The target is an HNH endonuclease from Bacilli.

Target sequence: MEHKSLQSLVFQELRKLMESKIPNRTVEYLDSRISRYSMKSGKCEITKQFLPAKAVHCHHYLPKSLGGDDKFDNLRIIHKDIHLLIHTTNKMIIDHYVHELKLVPEQIAKINLYRKMCNLQNIQ

Starting minibinder sequence: DEFYEAIKTFLLLIIFFLSISSKSVSKEIIKKLKEFLKDFIDFAKEASKTSSPEEFEKKVKRWFQKNYATVLKDAVKLIEKSEKQ

Here is the predicted structure of the unmutated complex.
């Protein structure tokens, strides 16, 4: 069994992120995404689980519709399922993902900080 | 400390890149790192002359965050180029 360091895994996924093209995104956004992903060691900022490139969502903390920018400090690397939890108002979906992801109160509190920035009610 | 962890992660990635690279590719990566560090020092010197301590810390952090991706992209491209030989 080949041993792989965290840095080796991050390198592999960074290559994929650098090759992916996201339409209608600025160079600043794409560069900030690379910087934040690598500075977080490829881990979801809420669950702390390592994210392959296909599971990465680079989330605007303050939404662009509310004046958010593409700078590093306004971006968060999160799992795409966490992104869904931040934005959904469907209680059945919320309850499903809180259970399935086995979210603990500290993680729910972080999600609620993100939801508050989007003017959404806290989840339980 | 988030900024400290970011610097540590950057250094660990650079060390990893050097560890998997040939001698000639490593020299090119080190050249890119030297250019980045020179630009950082030049920026930090100017910022220290024109900023309060709080403003200085904010400017330096933001500069590093903005310019970090370029160094990583250059290093990755150098490694990929050598893999295709």

All structures and mutational effects described here are computational predictions, not experimental measurements.

## Variant 1: Y68L/A69Y

In the binder's third helix, Tyr68 rests against target Ser35, Ser38 and Met39, while Ala69 meets Asp31 and Ile34 and hydrogen-bonds to Ser35 through the backbone. Predicted affinity falls, and the starting design remains the current lead. Leu68 reaches only Met39, and Tyr69 trades the Ser35 bond for one to Asp31. A large ring may fit poorly where alanine sat so close to the target.

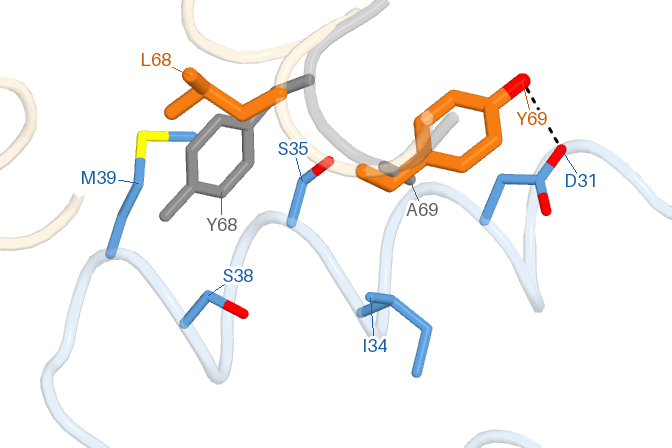
Y68L/A69Y beside target Asp31, Ile34, Ser35, Ser38 and Met39, with old side chains gray, new ones orange and target residues blue. Here and below, any dashes link polar atoms that lie close in one sampled model; only those that persist from model to model count as bonds in the text.

## Variant 2: I79K/E80D

Further along that helix, Ile79 touches target Phe11, and Glu80 forms a salt bridge with Arg15. Predicted affinity falls sharply. The new residues keep these partners, but the binder's first helix loses contacts with target Gln7 and Met39. Lysine's charge may be unwelcome beside an aromatic ring and near Arg15.

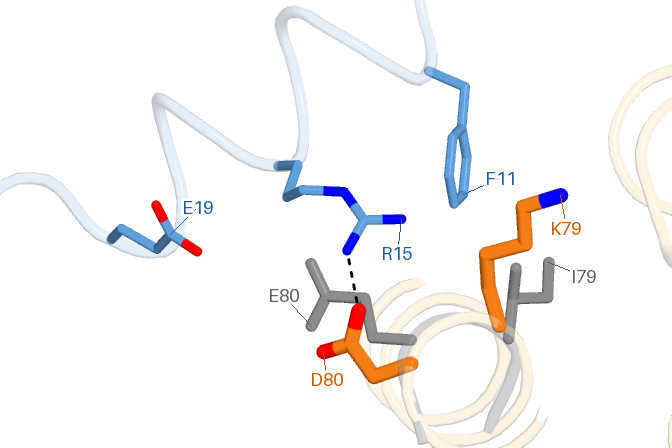
I79K/E80D with target Phe11, Arg15 and Glu19.

## Variant 3: A69T/I79A

Binder Ala69 sits against target Asp31, Ile34 and Ser35, and Ile79 against Phe11. Predicted affinity is essentially unchanged, and the lead stands. Thr69 loses Ile34 but hydrogen-bonds to Ser35, and Ala79 still reaches Phe11. Both positions appear to accept a small side chain.

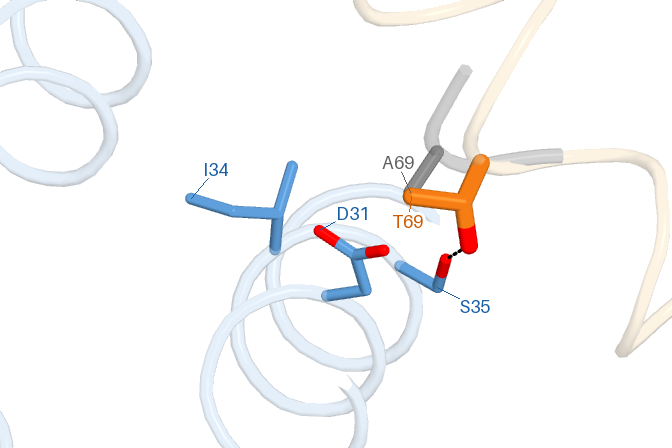
A69T with target Asp31, Ile34 and Ser35.

## Variant 4: T9N/L78A

Thr9, in the binder's first helix, leans on target Met39, whereas Leu78 has no lasting contact with the target. Predicted affinity rises, making this the current lead. Asn9 stays against Met39 and adds hydrogen bonds to its backbone and to Ser41. An amide suits this polar spot where a target helix ends, which probably explains the gain, although Ala78, still off the interface, could contribute.

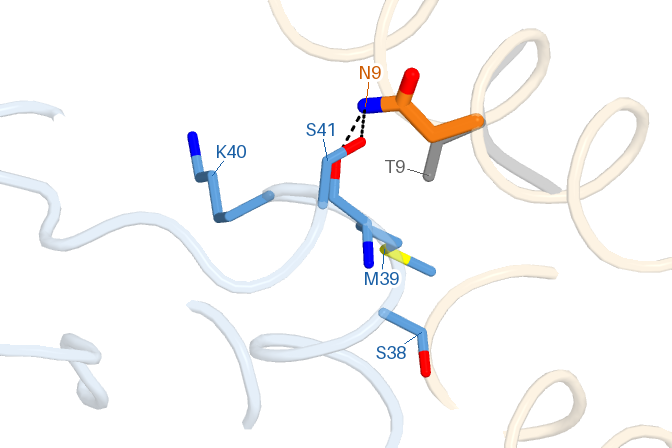
T9N with target Ser38, Met39, Lys40 and Ser41.

## Variant 5: Y68V/S82A

In the current lead, binder Tyr68 touches only target Met39, and Ser82 makes no persistent contact. The pair raises predicted affinity and is carried forward. Val68 meets both Ser35 and Met39, and binder Phe64 and Gln65 settle against Met39. The compact valine may let the helices sit closer, while Ala82 may help by favoring helical structure.

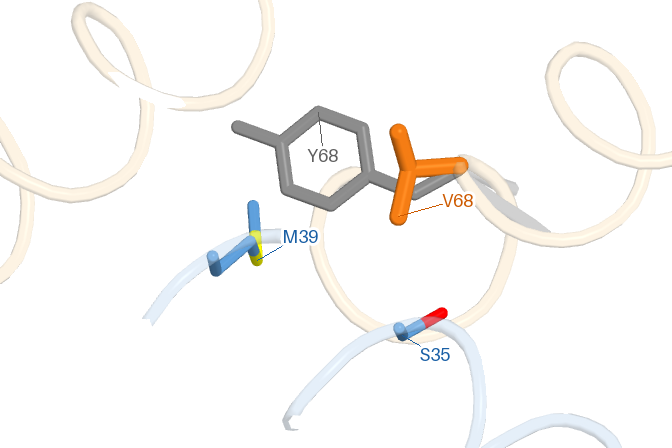
Y68V with target Ser35 and Met39.

## Variant 6: E2Y/I79L

Near the binder's amino terminus, Glu2 forms salt bridges with target Arg36 and Lys40, while Ile79 lies against Phe11. The result is a large fall in predicted affinity. Leu79 retains Phe11, but Tyr2 finds no stable partner, and the binder's third helix loses contacts with Met39 and Ser35. Removing a negative charge beside a basic patch is a plausible cause, though leucine's different shape may also matter.

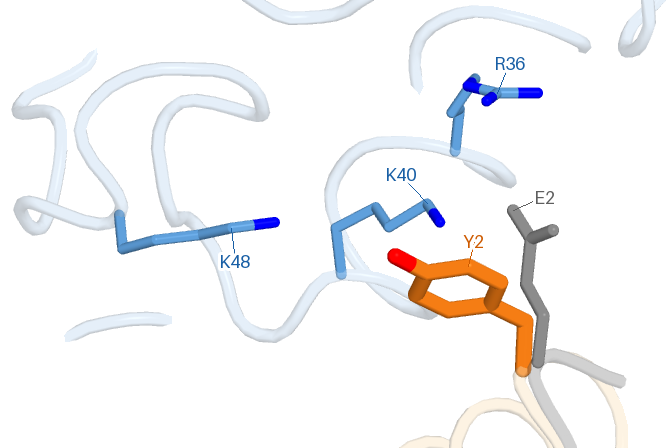
E2Y with target Arg36, Lys40 and Lys48.

## Variant 7: R62E/L72M

In the binder's third helix, Arg62 pairs with target Asp73 and lies near Lys71, and Leu72 only grazes Met18, Ile34 and Ser38. Predicted affinity drops steeply. Met72 reaches target Phe11, while Glu62 disengages. Charge reversal removes the salt bridge and may repel Asp73, but the longer methionine could also disturb the packing.

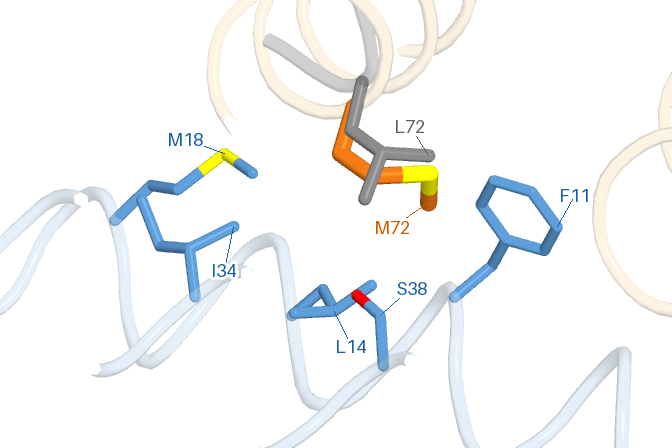
L72M with target Phe11, Leu14, Met18, Ile34 and Ser38.

## Variant 8: E2A/N9F

Binder Glu2 pairs with target Arg36 and Lys40, and Asn9 hydrogen-bonds to Ser41 and the Met39 backbone. Predicted affinity falls heavily. The binder can no longer be placed reliably, so its new contacts are unknown. Neither replacement side chain can make the original polar interactions, and losing them together may unseat the first helix.

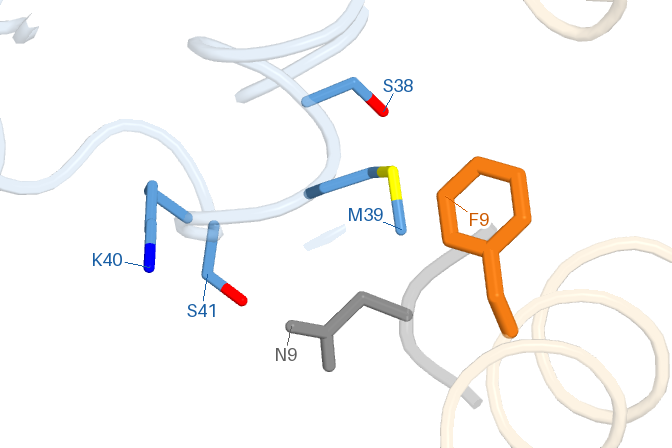
N9F with target Ser38, Met39, Lys40 and Ser41.

## Variant 9: E2D/L12N

Here binder Glu2, the partner of target Arg36 and Lys40, is shortened, and Leu12, which touches Gln7, becomes polar. Predicted affinity holds level, and the lead is retained. Asn12 still meets Gln7, but Asp2 forms no steady salt bridge. Those bridges thus seem dispensable, and a negative charge near the basic patch may be enough.

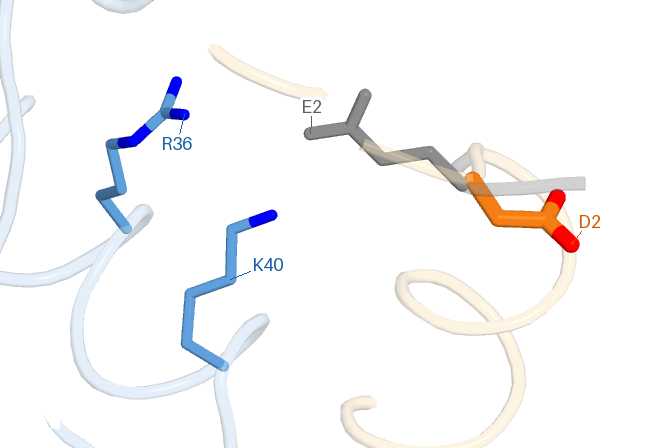
E2D with target Arg36 and Lys40.

## Variant 10: A6M/I79F

Binder Ala6 touches target Met39, and Ile79 touches Phe11. Enlarging both lowers predicted affinity. Met6 extends to target Lys40 and Phe72, and Phe79 to Arg15, but binder Gln65 comes off Met39 and Val76 off Phe11. The added bulk may displace neighbors that already fit well.

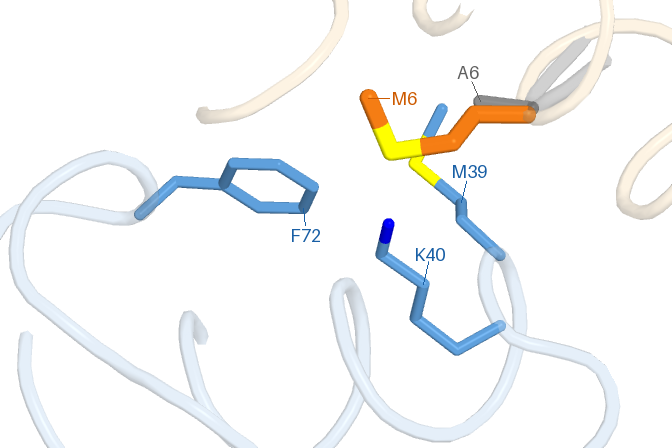
A6M with target Met39, Lys40 and Phe72.

## Variant 11: V76I/E80D

Val76, in the binder's third helix, contacts target Phe11 and Met18, while Glu80 lies against Arg15 and near the like-charged Glu19. There is no appreciable change in predicted affinity, so neither mutation is kept. Ile76 additionally reaches Leu14, and Asp80 forms a salt bridge with Arg15. The hydrophobic patch seems to have room for another methyl group without rewarding it.

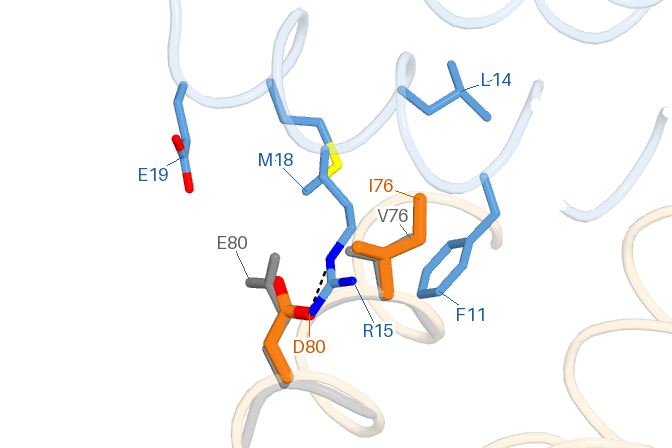
V76I/E80D with target Phe11, Leu14, Arg15, Met18 and Glu19.

## Variant 12: F16Y/E80D

Phe16, in the binder's first helix, covers target Gln7, Ser8 and Phe11, and Glu80 adjoins Arg15. Predicted affinity stays about the same, as the lead does. Tyr16 keeps the same partners, and Asp80 pairs with Arg15. The ring probably supplies what is needed, with the hydroxyl adding little. Aspartate's tolerance here and in variant 11 also points to I79K as the liability in variant 2.

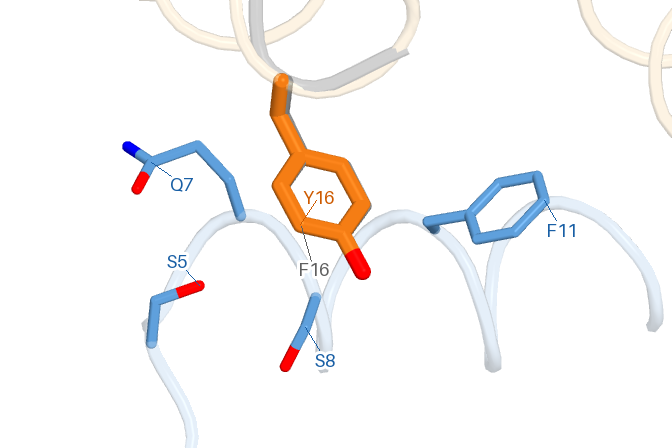
F16Y with target Ser5, Gln7, Ser8 and Phe11.

## Variant 13: L13A/A69K

Binder Leu13 rests on target Val10, and Ala69 nestles against Asp31, Ile34 and Ser35. Predicted affinity plunges. No dependable binding arrangement emerges, so any explanation is tentative. Ala13 may leave a hydrophobic gap, and Lys69 may be too long for its site, despite the nearby acidic Asp31.

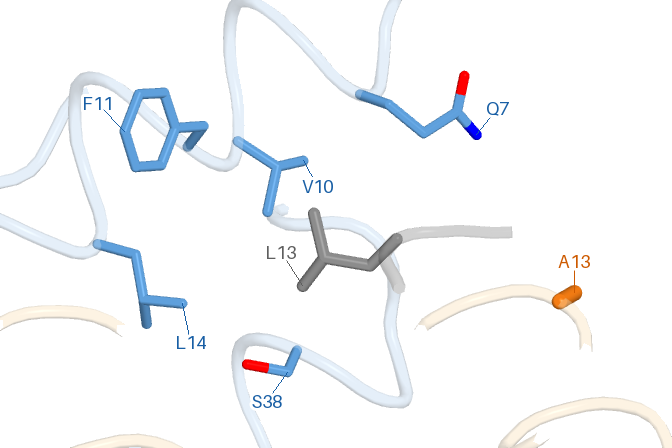
L13A, overlaid on the current lead's pose, with target Gln7, Val10, Phe11, Leu14 and Ser38.

## Variant 14: A6S/Q65H

Binder Ala6 meets target Met39, while Gln65 contacts Met39 and Phe72 and makes a backbone hydrogen bond to Ser35. Predicted affinity rises, and this variant becomes the current lead. Ser6 stays on Met39, and His65 leaves it while keeping Ser35 and Phe72. Binder Phe10 takes over from Phe64 against Met39. The histidine ring may suit the aromatic Phe72, but the contacts do not reveal which mutation helps.

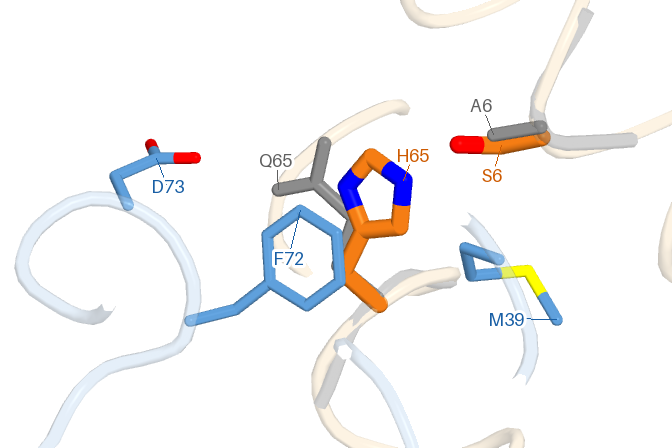
A6S/Q65H with target Met39, Phe72 and Asp73.

## Variant 15: F16Y/A69P

Binder Phe16 lies across target Gln7, Ser8 and Phe11, and Ala69 contacts Asp31, Ile34 and Ser35. A large drop in predicted affinity follows. Tyr16 preserves its contacts, but Pro69 keeps only Asp31, and the salt bridge from binder Arg62 to target Asp73 disappears. Since F16Y was tolerated earlier, proline is the likely cause, as it lacks a backbone amide hydrogen and distorts helices.

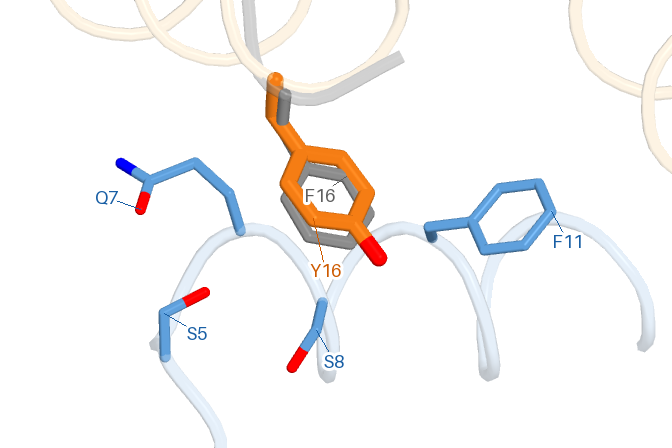
F16Y with target Ser5, Gln7, Ser8 and Phe11.

## Variant 16: F16Y/E80I

Binder Phe16 again starts against target Gln7, Ser8 and Phe11, with Glu80 bridged to Arg15 and close to Glu19. Predicted affinity is little altered, and the lead stands. Tyr16 keeps its partners, and Ile80 touches Arg15 without a salt bridge. Relief of the repulsion from Glu19 may offset that loss.

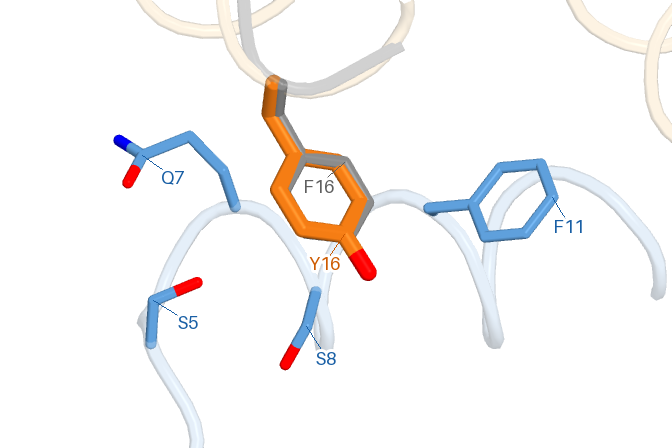
F16Y with target Ser5, Gln7, Ser8 and Phe11.

## What the target favors

The best design is variant 14, which carries A6S/T9N/Q65H/Y68V/L78A/S82A. Its modelled interface is confident, and its predicted affinity is far above that of the starting design.

Final sequence: DEFYESIKNFLLLIIFFLSISSKSVSKEIIKKLKEFLKDFIDFAKEASKTSSPEEFEKKVKRWFHKNVATVLKDAVKAIEKAEKQ

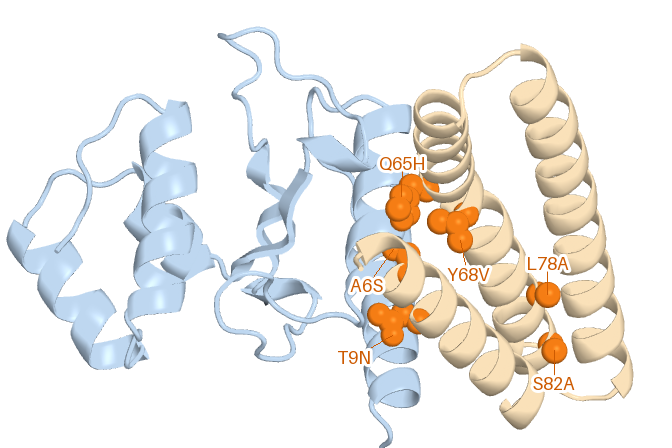
The final complex, with the target pale blue, the binder pale orange and the mutated side chains as orange spheres.

The predictions favor a binder whose first and third helices cover the target's hydrophobic surfaces around Phe11 and Met39. Binder Phe16, Phe17, Ile20, Val76 and Ile79 surround Phe11, with Leu13 on nearby Val10. Tyrosine is tolerated at 16, isoleucine at 76 and alanine at 79. Around Met39 and Ser35, compact residues are preferred at binder positions 6, 68 and 69, alongside Asn9 for hydrogen bonding and His65 against target Phe72.

At the edges, the predictions support an acidic residue at binder position 2 and arginine at 62, while positions 12 and 80 are more forgiving. They discourage bulk at 6, large residues or proline at 69, and lysine or phenylalanine at 79, as well as giving up Asn9 or Leu13. Because every variant pairs two mutations, these preferences for individual positions remain inferences.